Mutating an antibody Fv against the bacterial DNA-binding protein HU-beta

The binder covers a surface near the N-terminus of HU-beta, formed by two helices and the loop between them. The first helix presents several acidic side chains, and the second a group of lysines.

Target sequence: MTKTELVDNIAEKTGLTKKDSKQAVDAFLEVITDTLKSEATKDADERDKVQLIGFGSFEVRDRSARTGRNPQTGEELQIPARKVPAFKSGKGLKDAVNGDK

Starting Fv: VH: EVQLQESGPSLVKPSQTLSLTCSVTGDSITNNYWSWIRKFPGNKLEYMGYILNSGNTYYHPSLKSRISITRDTSKNQHYLQLSSVTTEDTATYYCANLKLNYWGEGTLVTVSA VL: DIVLTQSPATLSVTPGDSVSLSCRASQSVDKYLHWYQQKSHESPRLLIKYASKSVSGIPSRFSGSGSGTDFTLSINSVETEDFGMYFCQQDFDRLRTFGGGTKLEIK

Folding the sequences together gives this model.
């Protein structure tokens, strides 16, 4: 399912135009992106999530710095710490996927 | 299989109201939106309007004062009424569901004195 | 109203030619532009949806491109069964509109 098709389905469920539904979807994605960008500037224990009760949450996670090896040369590499966006599914979504809904 | 069939008069006099019925089989008309479209002589198509699952309707602005699209869910039918017709309303009239790509066969309506 | 302007009005070709049909919208319709074919005495047939998405049962020689205001339907190697009318249609805003059509005819 493409974003274009998702917007079409939302327009049908809501009775909104596809234009208004597209604006809503774009705004939804933008708000999540901006929130996670802001939370990424905080220490991990101070971060908030975008929490959609019964569906899931969007959060920022840390990946630790580590040592790896260059597969071409065998030399040691330093892989820097980084932050990653993540989605954690909630019970409602997990149950729906297993036919409980 | 979904089937759409237009029915109504093939000849209407000027100033009268054109009334057409779309009968739908194979799907409920409350599950999707349904449209009326007409083709003029000269191969021009006009999207006249549509009715949503909610029962809300939307009409082409040039027709807004003359058009009504209604439905009867118990008969699985939707209807077009176009008042105060002129010879310029002579066209082939289609009912359709464009999301699911269903079209009726079309019915030619001639407006003539 | 979003006005869809199709060009050319008539396109005369020989079977085997490859052709492109143009549809221009007066305002952006994003990707919510669809292409229909109508042959004499037939109801319109959906060829391409969402500007470029293929439709089951439609020959692969039909393809679409574009977004926003400028759209193209391409027919690679026209066959004799392809002659007829071609319409673009938008459903992005509340008022849904068709273009004026392009007639594809034998040269």
């Amino acid at each position: 399912m493409t974003k274009t098709e998702l917007v079409d389905n939302i327009a049908e469920k809501t009775g909104l135009t596809k234009k208004d539904s597209k604006q809503a979807v774009d705004a939804f994605l933008e708000v999540i992106t901006d929130t996670l960008k802001s939370e990424a500037t905080k220490d991990a224990d101070e971060r908030d999530k975008v929490q959609l009760i019964g569906f899931g949450s969007f959060e920022v996670r840390d990946r630790s710095a580590r040592t790896g090896r260059n597969p071409q040369t065998g030399e040691e590499l330093q892989i820097p710490a980084r932050k990653v966006p993540a989605f954690k599914s909630g019970k409602g979504l997990k149950d729906a996927v297993n036919g409980d809904k | 299989e979904v089937q759409l069939q237009e029915s109504g008069p093939s000849l209407v006099k000027p100033s009268q109201t054109l009334s057409l019925t779309c009968s739908v089989t194979g799907d409920s008309i409350t599950n999707n939106y349904w449209s009326w479209i007409r083709k003029f002589p000269g191969n021009k198509l006009e999207y006249m309007g549509y009715i949503l699952n909610s029962g809300n309707t939307y009409y082409h602005p040039s027709l807004k004062s003359r058009i009504s699209i209604t439905r009867d869910t118990s008969k699985n039918q939707h209807y077009l009424q176009l008042s105060s017709v002129t010879t310029e309303d002579t066209a082939t009239y289609y009912c359709a569901n464009l999301k699911l790509n269903y079209w009726g066969e079309g019915t030619l309506v001639t407006v003539s004195a | 109203d979003i006005v869809l302007t199709q060009s050319p009005a008539t396109l005369s070709v020989t079977p085997g030619d490859s052709v492109s049909l143009s549809c221009r919208a007066s305002q952006s319709v994003d990707k919510y532009l669809h292409w229909y074919q109508q042959k004499s005495h037939e109801s319109p047939r959906l060829l391409i949806k969402y500007a470029s998405k293929s439709v089951s049962g439609i020959p692969s020689r039909f393809s679409g491109s574009g977004s926003g205001t400028d759209f193209t339907l391409s027919i690679n190697s026209v066959e004799t069964e392809d002659f007829g009318m071609y319409f673009c249609q938008q459903d992005f805003d509340r008022l849904r509109t068709f273009g004026g059509g392009t007639k594809l005819e034998i040269k």

Numbering runs sequentially along each chain, and contact partners named without a chain label belong to the target. All structures and outcomes here are model predictions, untested by experiment. Each trial mutates the current lead, initially the starting Fv, and is compared with it.

1. This trial combines heavy-chain Y33R with light-chain D30E, Y32A and K53P. Heavy-chain Y33 grazes target E12. Light-chain D30 rests against K22, K53 pairs with E5, and Y32 contacts T4, V7 and K18 while hydrogen-bonding to the T4 backbone. The variant is predicted to be a weaker binder than the current lead. It cannot be placed reliably, though losing both an aromatic ring and a salt bridge is a plausible cause.

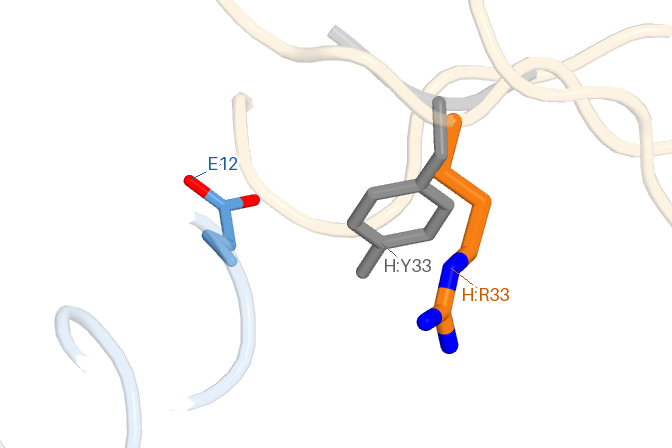
Heavy-chain Y33R near target E12, overlaid on the earlier pose, with the old side chain gray, the new one orange and the target blue. Only one of the repeated predictions is pictured each time, with dashes for its possible hydrogen bonds; the description keeps to bonds found in a majority of the models.

2. Heavy-chain Y33H accompanies light-chain K31L, Y32W and F92E. Heavy-chain Y33 and light-chain K31 only brush E12 and T4, respectively. Light-chain Y32 covers T4, V7 and K18, while F92 lies against K18, K19 and K22, with a backbone hydrogen bond to K19. Predicted binding is lower, and the pose is uncertain. Glutamate may be a poor substitute for a ring against the lysines' hydrocarbon stems, despite its complementary charge.

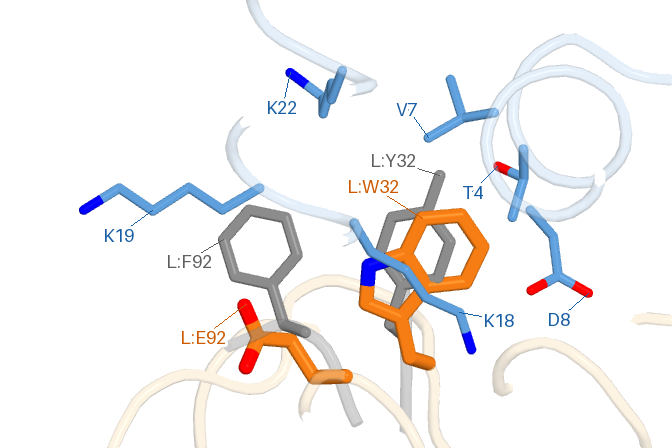
Light-chain Y32W and F92E with target T4, V7, K18, K19 and K22.

3. The mutations are light-chain D30I, Y50N and R94T. The original residues contact, in order, target K22; T4, E5 and D8, with a hydrogen bond to D8; and T17. The computed consequence is weakened binding. No dependable pose emerges, but the shorter asparagine may cover less of the first helix.

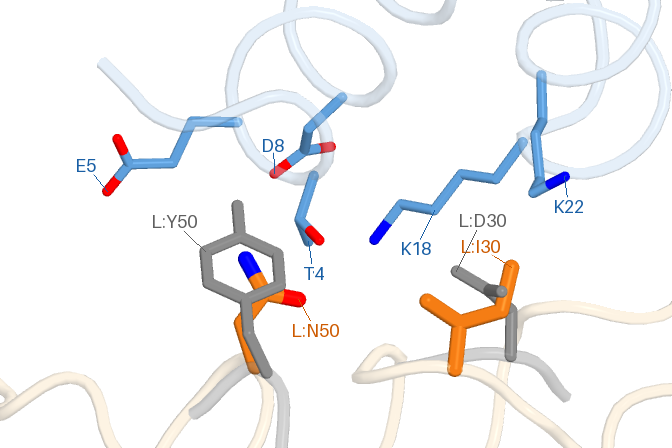
Light-chain Y50N and D30I with target T4, E5, D8 and K22.

4. The heavy chain receives Y33N, L52M, L98K and K99R. Its Y33 and L52 just reach target E12 and G15, its L98 has no stable contact, and its K99 forms a salt bridge with E12. The variant is predicted to hold the target far more tightly and becomes the current lead.

Heavy-chain N33 now hydrogen-bonds to the side chain and backbone of E12, M52 packs against G15, and K98 takes over the E12 salt bridge. Heavy-chain R99 lies along E12, pairs with D8 and hydrogen-bonds to N9, while light-chain F92 loses K22. Two cations and an amide probably suit this acidic face, although their contributions cannot be separated.

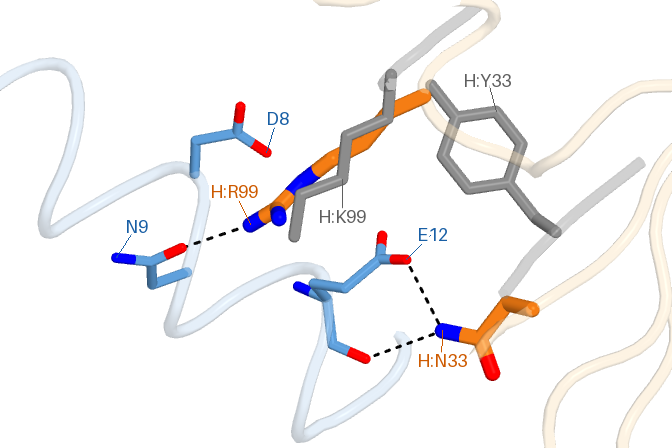
Heavy-chain K99R and Y33N with target D8, N9 and E12.

5. Heavy-chain N33E is tried with light-chain Y32E, F92Y and R94N. Heavy-chain N33 hydrogen-bonds to E12. Light-chain Y32 covers T4, V7 and K18, F92 contacts K18 and K19, and R94 touches T17 and bonds to the G15 backbone. The prediction is a large impairment, with no trustworthy pose. The new glutamates may be repelled by the acidic helix, and one also displaces a packing ring.

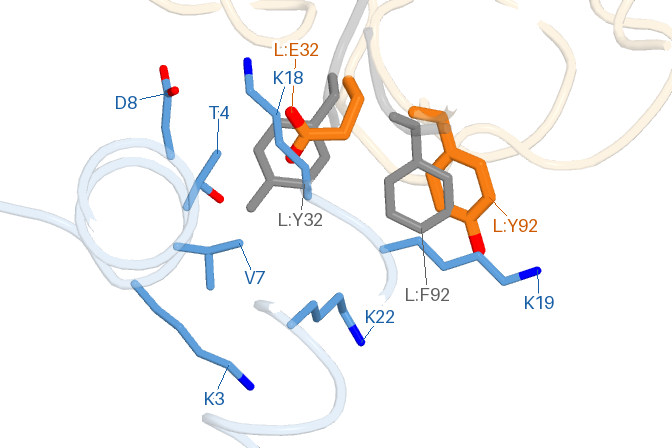
Light-chain Y32E and F92Y, overlaid on the earlier pose, with target T4, V7, K18 and K19.

6. The light chain takes Y32F, Y50D, F92W and R94H. Beforehand, its Y32 and Y50 hydrogen-bond to the T4 backbone and D8, respectively, besides packing on the first helix. Its F92 meets K18 and K19, and its R94 meets G15 and T17. Predicted binding goes up, and all four mutations are carried forward.

Light-chain F32 keeps the ring's contacts without the hydrogen bond, W92 extends to K22, D50 touches only T4, and H94 retains T17. Heavy-chain Y50 gains a hydrogen bond to the G15 backbone, while light-chain K53 packs less against E5. The broader tryptophan ring may compensate for the lost contacts by covering all three lysines.

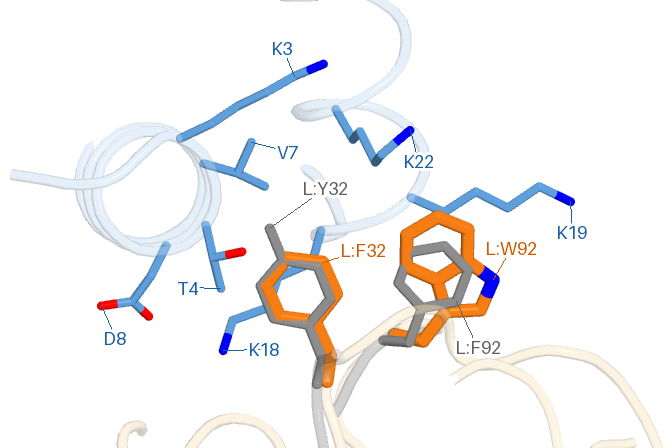
Light-chain F92W and Y32F with target T4, V7, K18, K19 and K22.

7. Heavy-chain R99K joins light-chain D30N and D91W. The arginine spans target D8, N9 and E12, while light-chain D30 contacts K22 and D91 forms a salt bridge with K18. Against the current lead, this is a much weaker binder in the model. Its placement is unresolved, but removing two negative charges near the lysines and shortening the cation could both contribute.

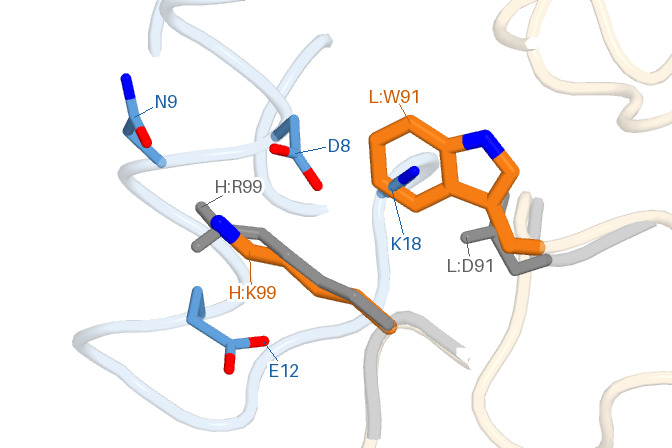
Light-chain D91W and heavy-chain R99K, overlaid on the earlier pose, with target D8, N9, E12 and K18.

8. Here heavy-chain R99N is combined with light-chain D30E, K53Y and D91E. The outgoing residues engage, in order, target D8, N9 and E12; K22; E5; and K18. Computed binding is far lower. Light-chain E30 and E91 form salt bridges with K22 and K18, but Y53 has no lasting contact, and heavy-chain N99 only hydrogen-bonds to E12. Light-chain D50 now sits near the like-charged D8. Removing two cations from the acidic helix probably outweighs the added bridge.

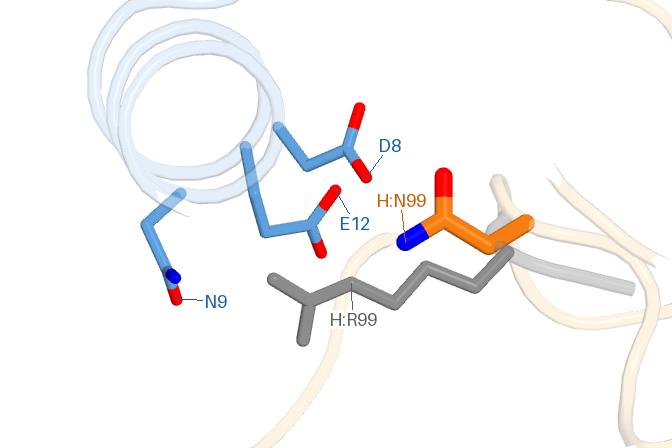
Heavy-chain R99N with target D8, N9 and E12.

9. Light-chain F32I, D91Y and W92L alter three residues that all touch target K18. The first also covers T4 and V7, and the last K19 and K22. The expected consequence is greatly weakened binding. The model settles on no pose, so the loss of two rings and the K18 salt bridge is only a tentative explanation.

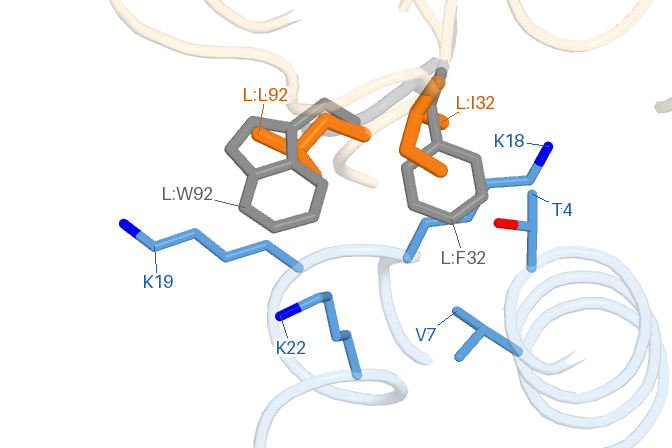
Light-chain F32I and W92L, overlaid on the earlier pose, with target T4, V7, K18, K19 and K22.

10. Light-chain D30S, F32Y, D91S and W92F change the same K18-contacting trio, plus the aspartate against K22. The variant is predicted to hold the target much more loosely, and its pose is doubtful. Both restored rings served in earlier leads, so suspicion falls mainly on the loss of the two aspartates.

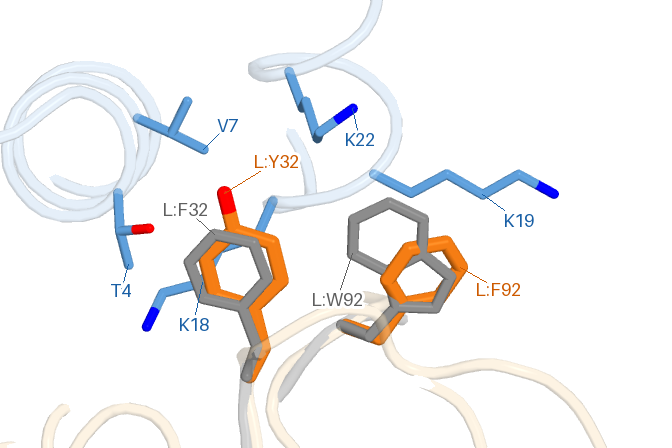
Light-chain F32Y and W92F, overlaid on the earlier pose, with target T4, V7, K18, K19 and K22.

11. The mutations are light-chain F32W, K53R, D91W and W92Y. They replace the ring over T4, V7 and K18, the salt-bridge partners of E5 and K18, and the ring across the three lysines. A large impairment is predicted. Light-chain W32 adds K22, R53 keeps the E5 bridge, and heavy-chain R99 gains one with E12. However, light-chain W91 scarcely reaches K18, and Y92 packs only against K19, though it makes backbone bonds to K18 and K19. Losing the charge partner of K18 is a likely factor.

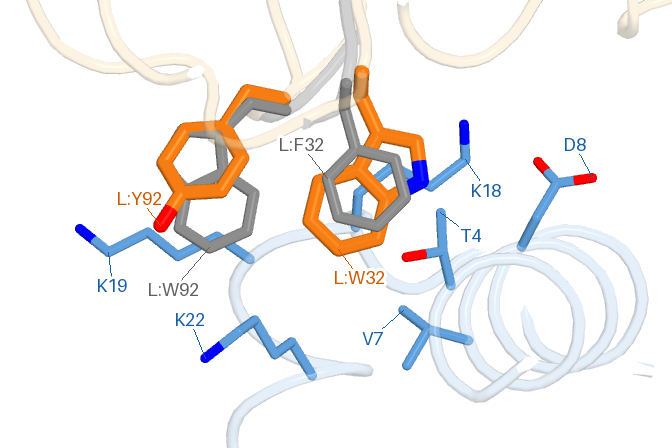
Light-chain F32W and W92Y with target T4, V7, K18, K19 and K22.

12. Heavy-chain Y50W and R99L accompany light-chain D93H. The tyrosine bonds to the G15 backbone, the arginine spans D8, N9 and E12, and the aspartate grazes T17. Modelled binding goes down. Heavy-chain W50 merely brushes G15, L99 only packs against E12, and light-chain H93 skims T17 and K19. Light-chain K49 picks up a salt bridge with D8 and K53 packs against E5, but D50 also lies near D8. The substitute bridge apparently does not make up for the lost polar contacts.

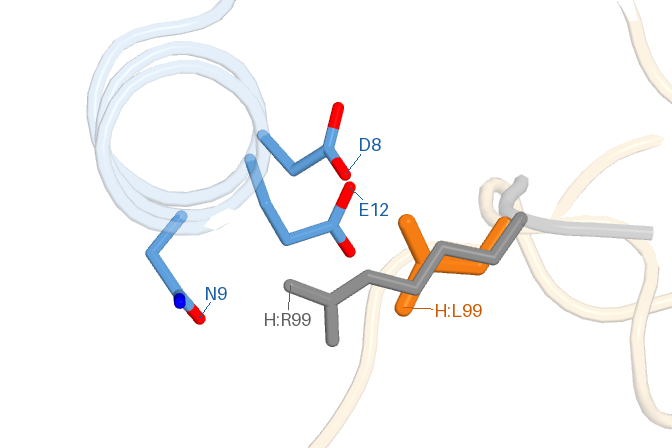
Heavy-chain R99L with target D8, N9 and E12.

13. Heavy-chain N32G and R99S are paired with light-chain D50Y and W92G. Heavy-chain N32 hardly touches E12, and R99 engages D8, N9 and E12. Light-chain D50 contacts T4, and W92 covers the lysines. The variant is computed to be a far weaker binder, without a reliable pose. Stripping a large side chain from each helix's contact patch probably leaves too little to anchor it.

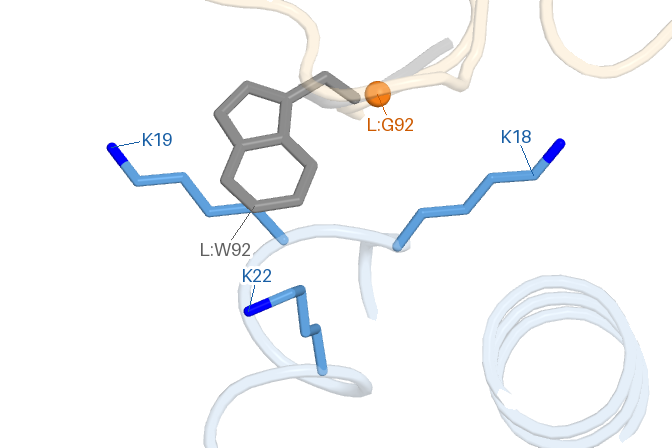
Light-chain W92G with target K18, K19 and K22.

14. Light-chain K31L, L95P and R96F replace residues with no steady contact on the target. Predicted binding is higher, and this variant becomes the current lead. Light-chain L31 only grazes T4, and P95 and F96 still make no stable contact. Elsewhere, light-chain D93 now packs and forms a salt bridge with K19, and heavy-chain R99 adds a bridge with E12. The benefit seems indirect, perhaps because proline and phenylalanine reshape CDR-L3.

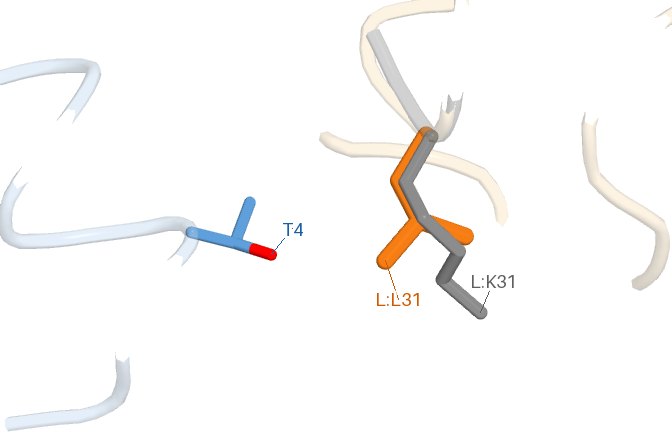
Light-chain K31L with target T4.

15. Heavy-chain Y50R and R99N are tried with light-chain D93E. The outgoing residues bond, in order, to the G15 backbone; to D8, N9 and E12; and to K19. The predicted consequence is sharply weakened binding. Heavy-chain R50 and light-chain E93 keep the G15 and K19 bonds, but heavy-chain N99 manages only a hydrogen bond to E12. Heavy-chain N33 loses its bond to the E12 side chain, light-chain W92 loses its backbone bond to K18, and light-chain D50 lies near D8. The missing arginine at position 99 is the likeliest cause.

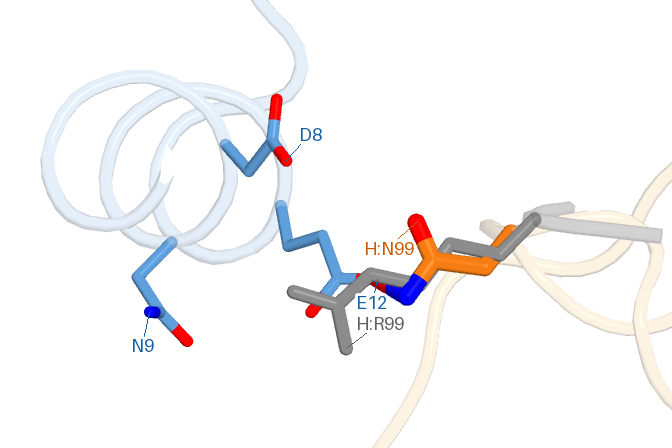
Heavy-chain R99N with target D8, N9 and E12.

16. Heavy-chain Y50R, K98F and R99K replace the G15 partner and both cations paired with E12, the second of which also reaches D8 and N9. The variant is expected to hold the target more loosely. Heavy-chain R50 keeps the G15 bond, F98 only packs against E12, and K99 pairs with E12 alone. Heavy-chain N33 again loses its side-chain partner, and light-chain D50 is again near D8. Lysine seems unable to span the helix face as arginine's broad guanidinium group does.

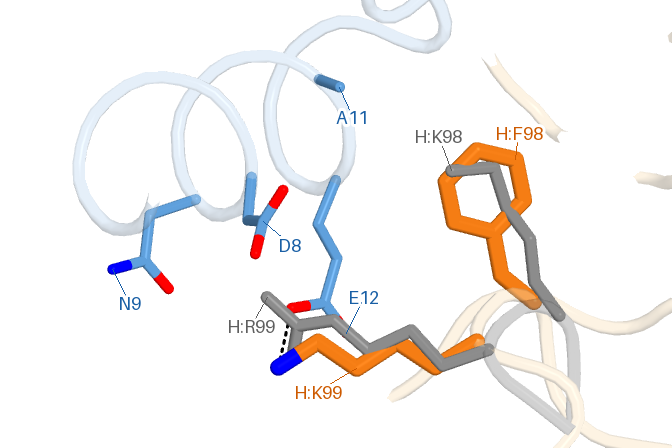
Heavy-chain R99K and K98F with target D8, N9 and E12.

17. Heavy-chain N33S and R99T join light-chain L31I and F32I. Heavy-chain N33 bonds to E12, and R99 to D8, N9 and E12. Light-chain L31 brushes T4, and F32 covers T4, V7 and K18. The model points to an impairment. Heavy-chain S33 keeps only the bond to the E12 side chain, T99 hardly reaches E12, and Y50 loses G15, although M52 gains contact with E12. Light-chain I31 still brushes T4, I32 retains only K18, and D50 lies near D8. Smaller side chains probably leave the first helix poorly covered.

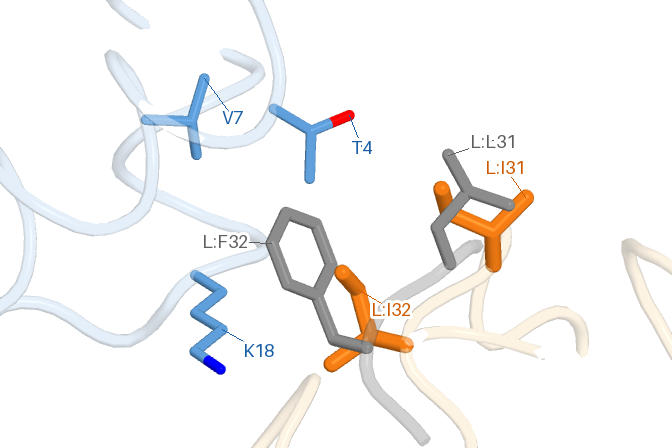
Light-chain F32I and L31I with target T4, V7 and K18.

The best design is the trial 14 variant, which also carries the mutations of trials 4 and 6. It has a confidently modelled interface and is predicted to bind far better than the starting Fv.

Final Fv: VH: EVQLQESGPSLVKPSQTLSLTCSVTGDSITNNNWSWIRKFPGNKLEYMGYIMNSGNTYYHPSLKSRISITRDTSKNQHYLQLSSVTTEDTATYYCANKRLNYWGEGTLVTVSA VL: DIVLTQSPATLSVTPGDSVSLSCRASQSVDLFLHWYQQKSHESPRLLIKDASKSVSGIPSRFSGSGSGTDFTLSINSVETEDFGMYFCQQDWDHPFTFGGGTKLEIK

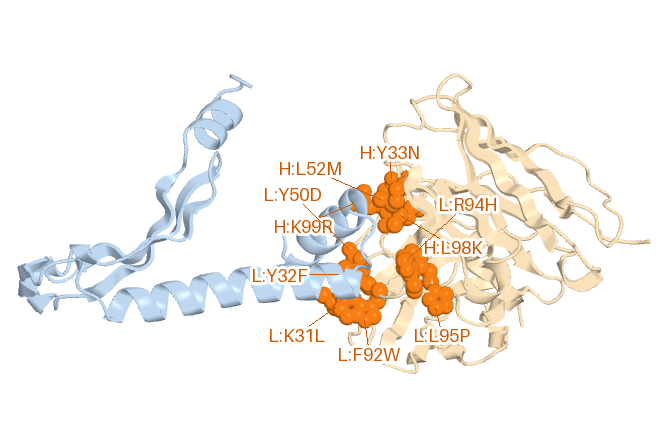
The final complex, with the target pale blue, the binder pale orange and side chains that differ from the start as orange spheres.

The predictions favor a binder that answers each helix with the opposite charge, although no trial isolates a single mutation. On the acidic helix, they favor heavy-chain R99 across D8, N9 and E12, heavy-chain K98 and N33 at E12, and a cation at light-chain 53 for E5. On the basic helix, they favor light-chain aspartates at 91, 93 and 30, facing K18, K19 and K22.

Aromatic rings supply much of the packing, with light-chain F32 over T4, V7 and K18, and W92 along the lysines. Heavy-chain Y50 and M52 and light-chain H94 cover the loop at G15 and T17, while light-chain P95 and F96 may help indirectly.

The changes to avoid are replacing heavy-chain R99 or light-chain D91, which accompanies lower predicted binding in every such trial, and exchanging the rings at light-chain 32 and 92 for small, aliphatic or acidic residues. Acids near the first helix also call for caution, since light-chain D50 lies close to D8 in every modelled pose in which the arginine is replaced.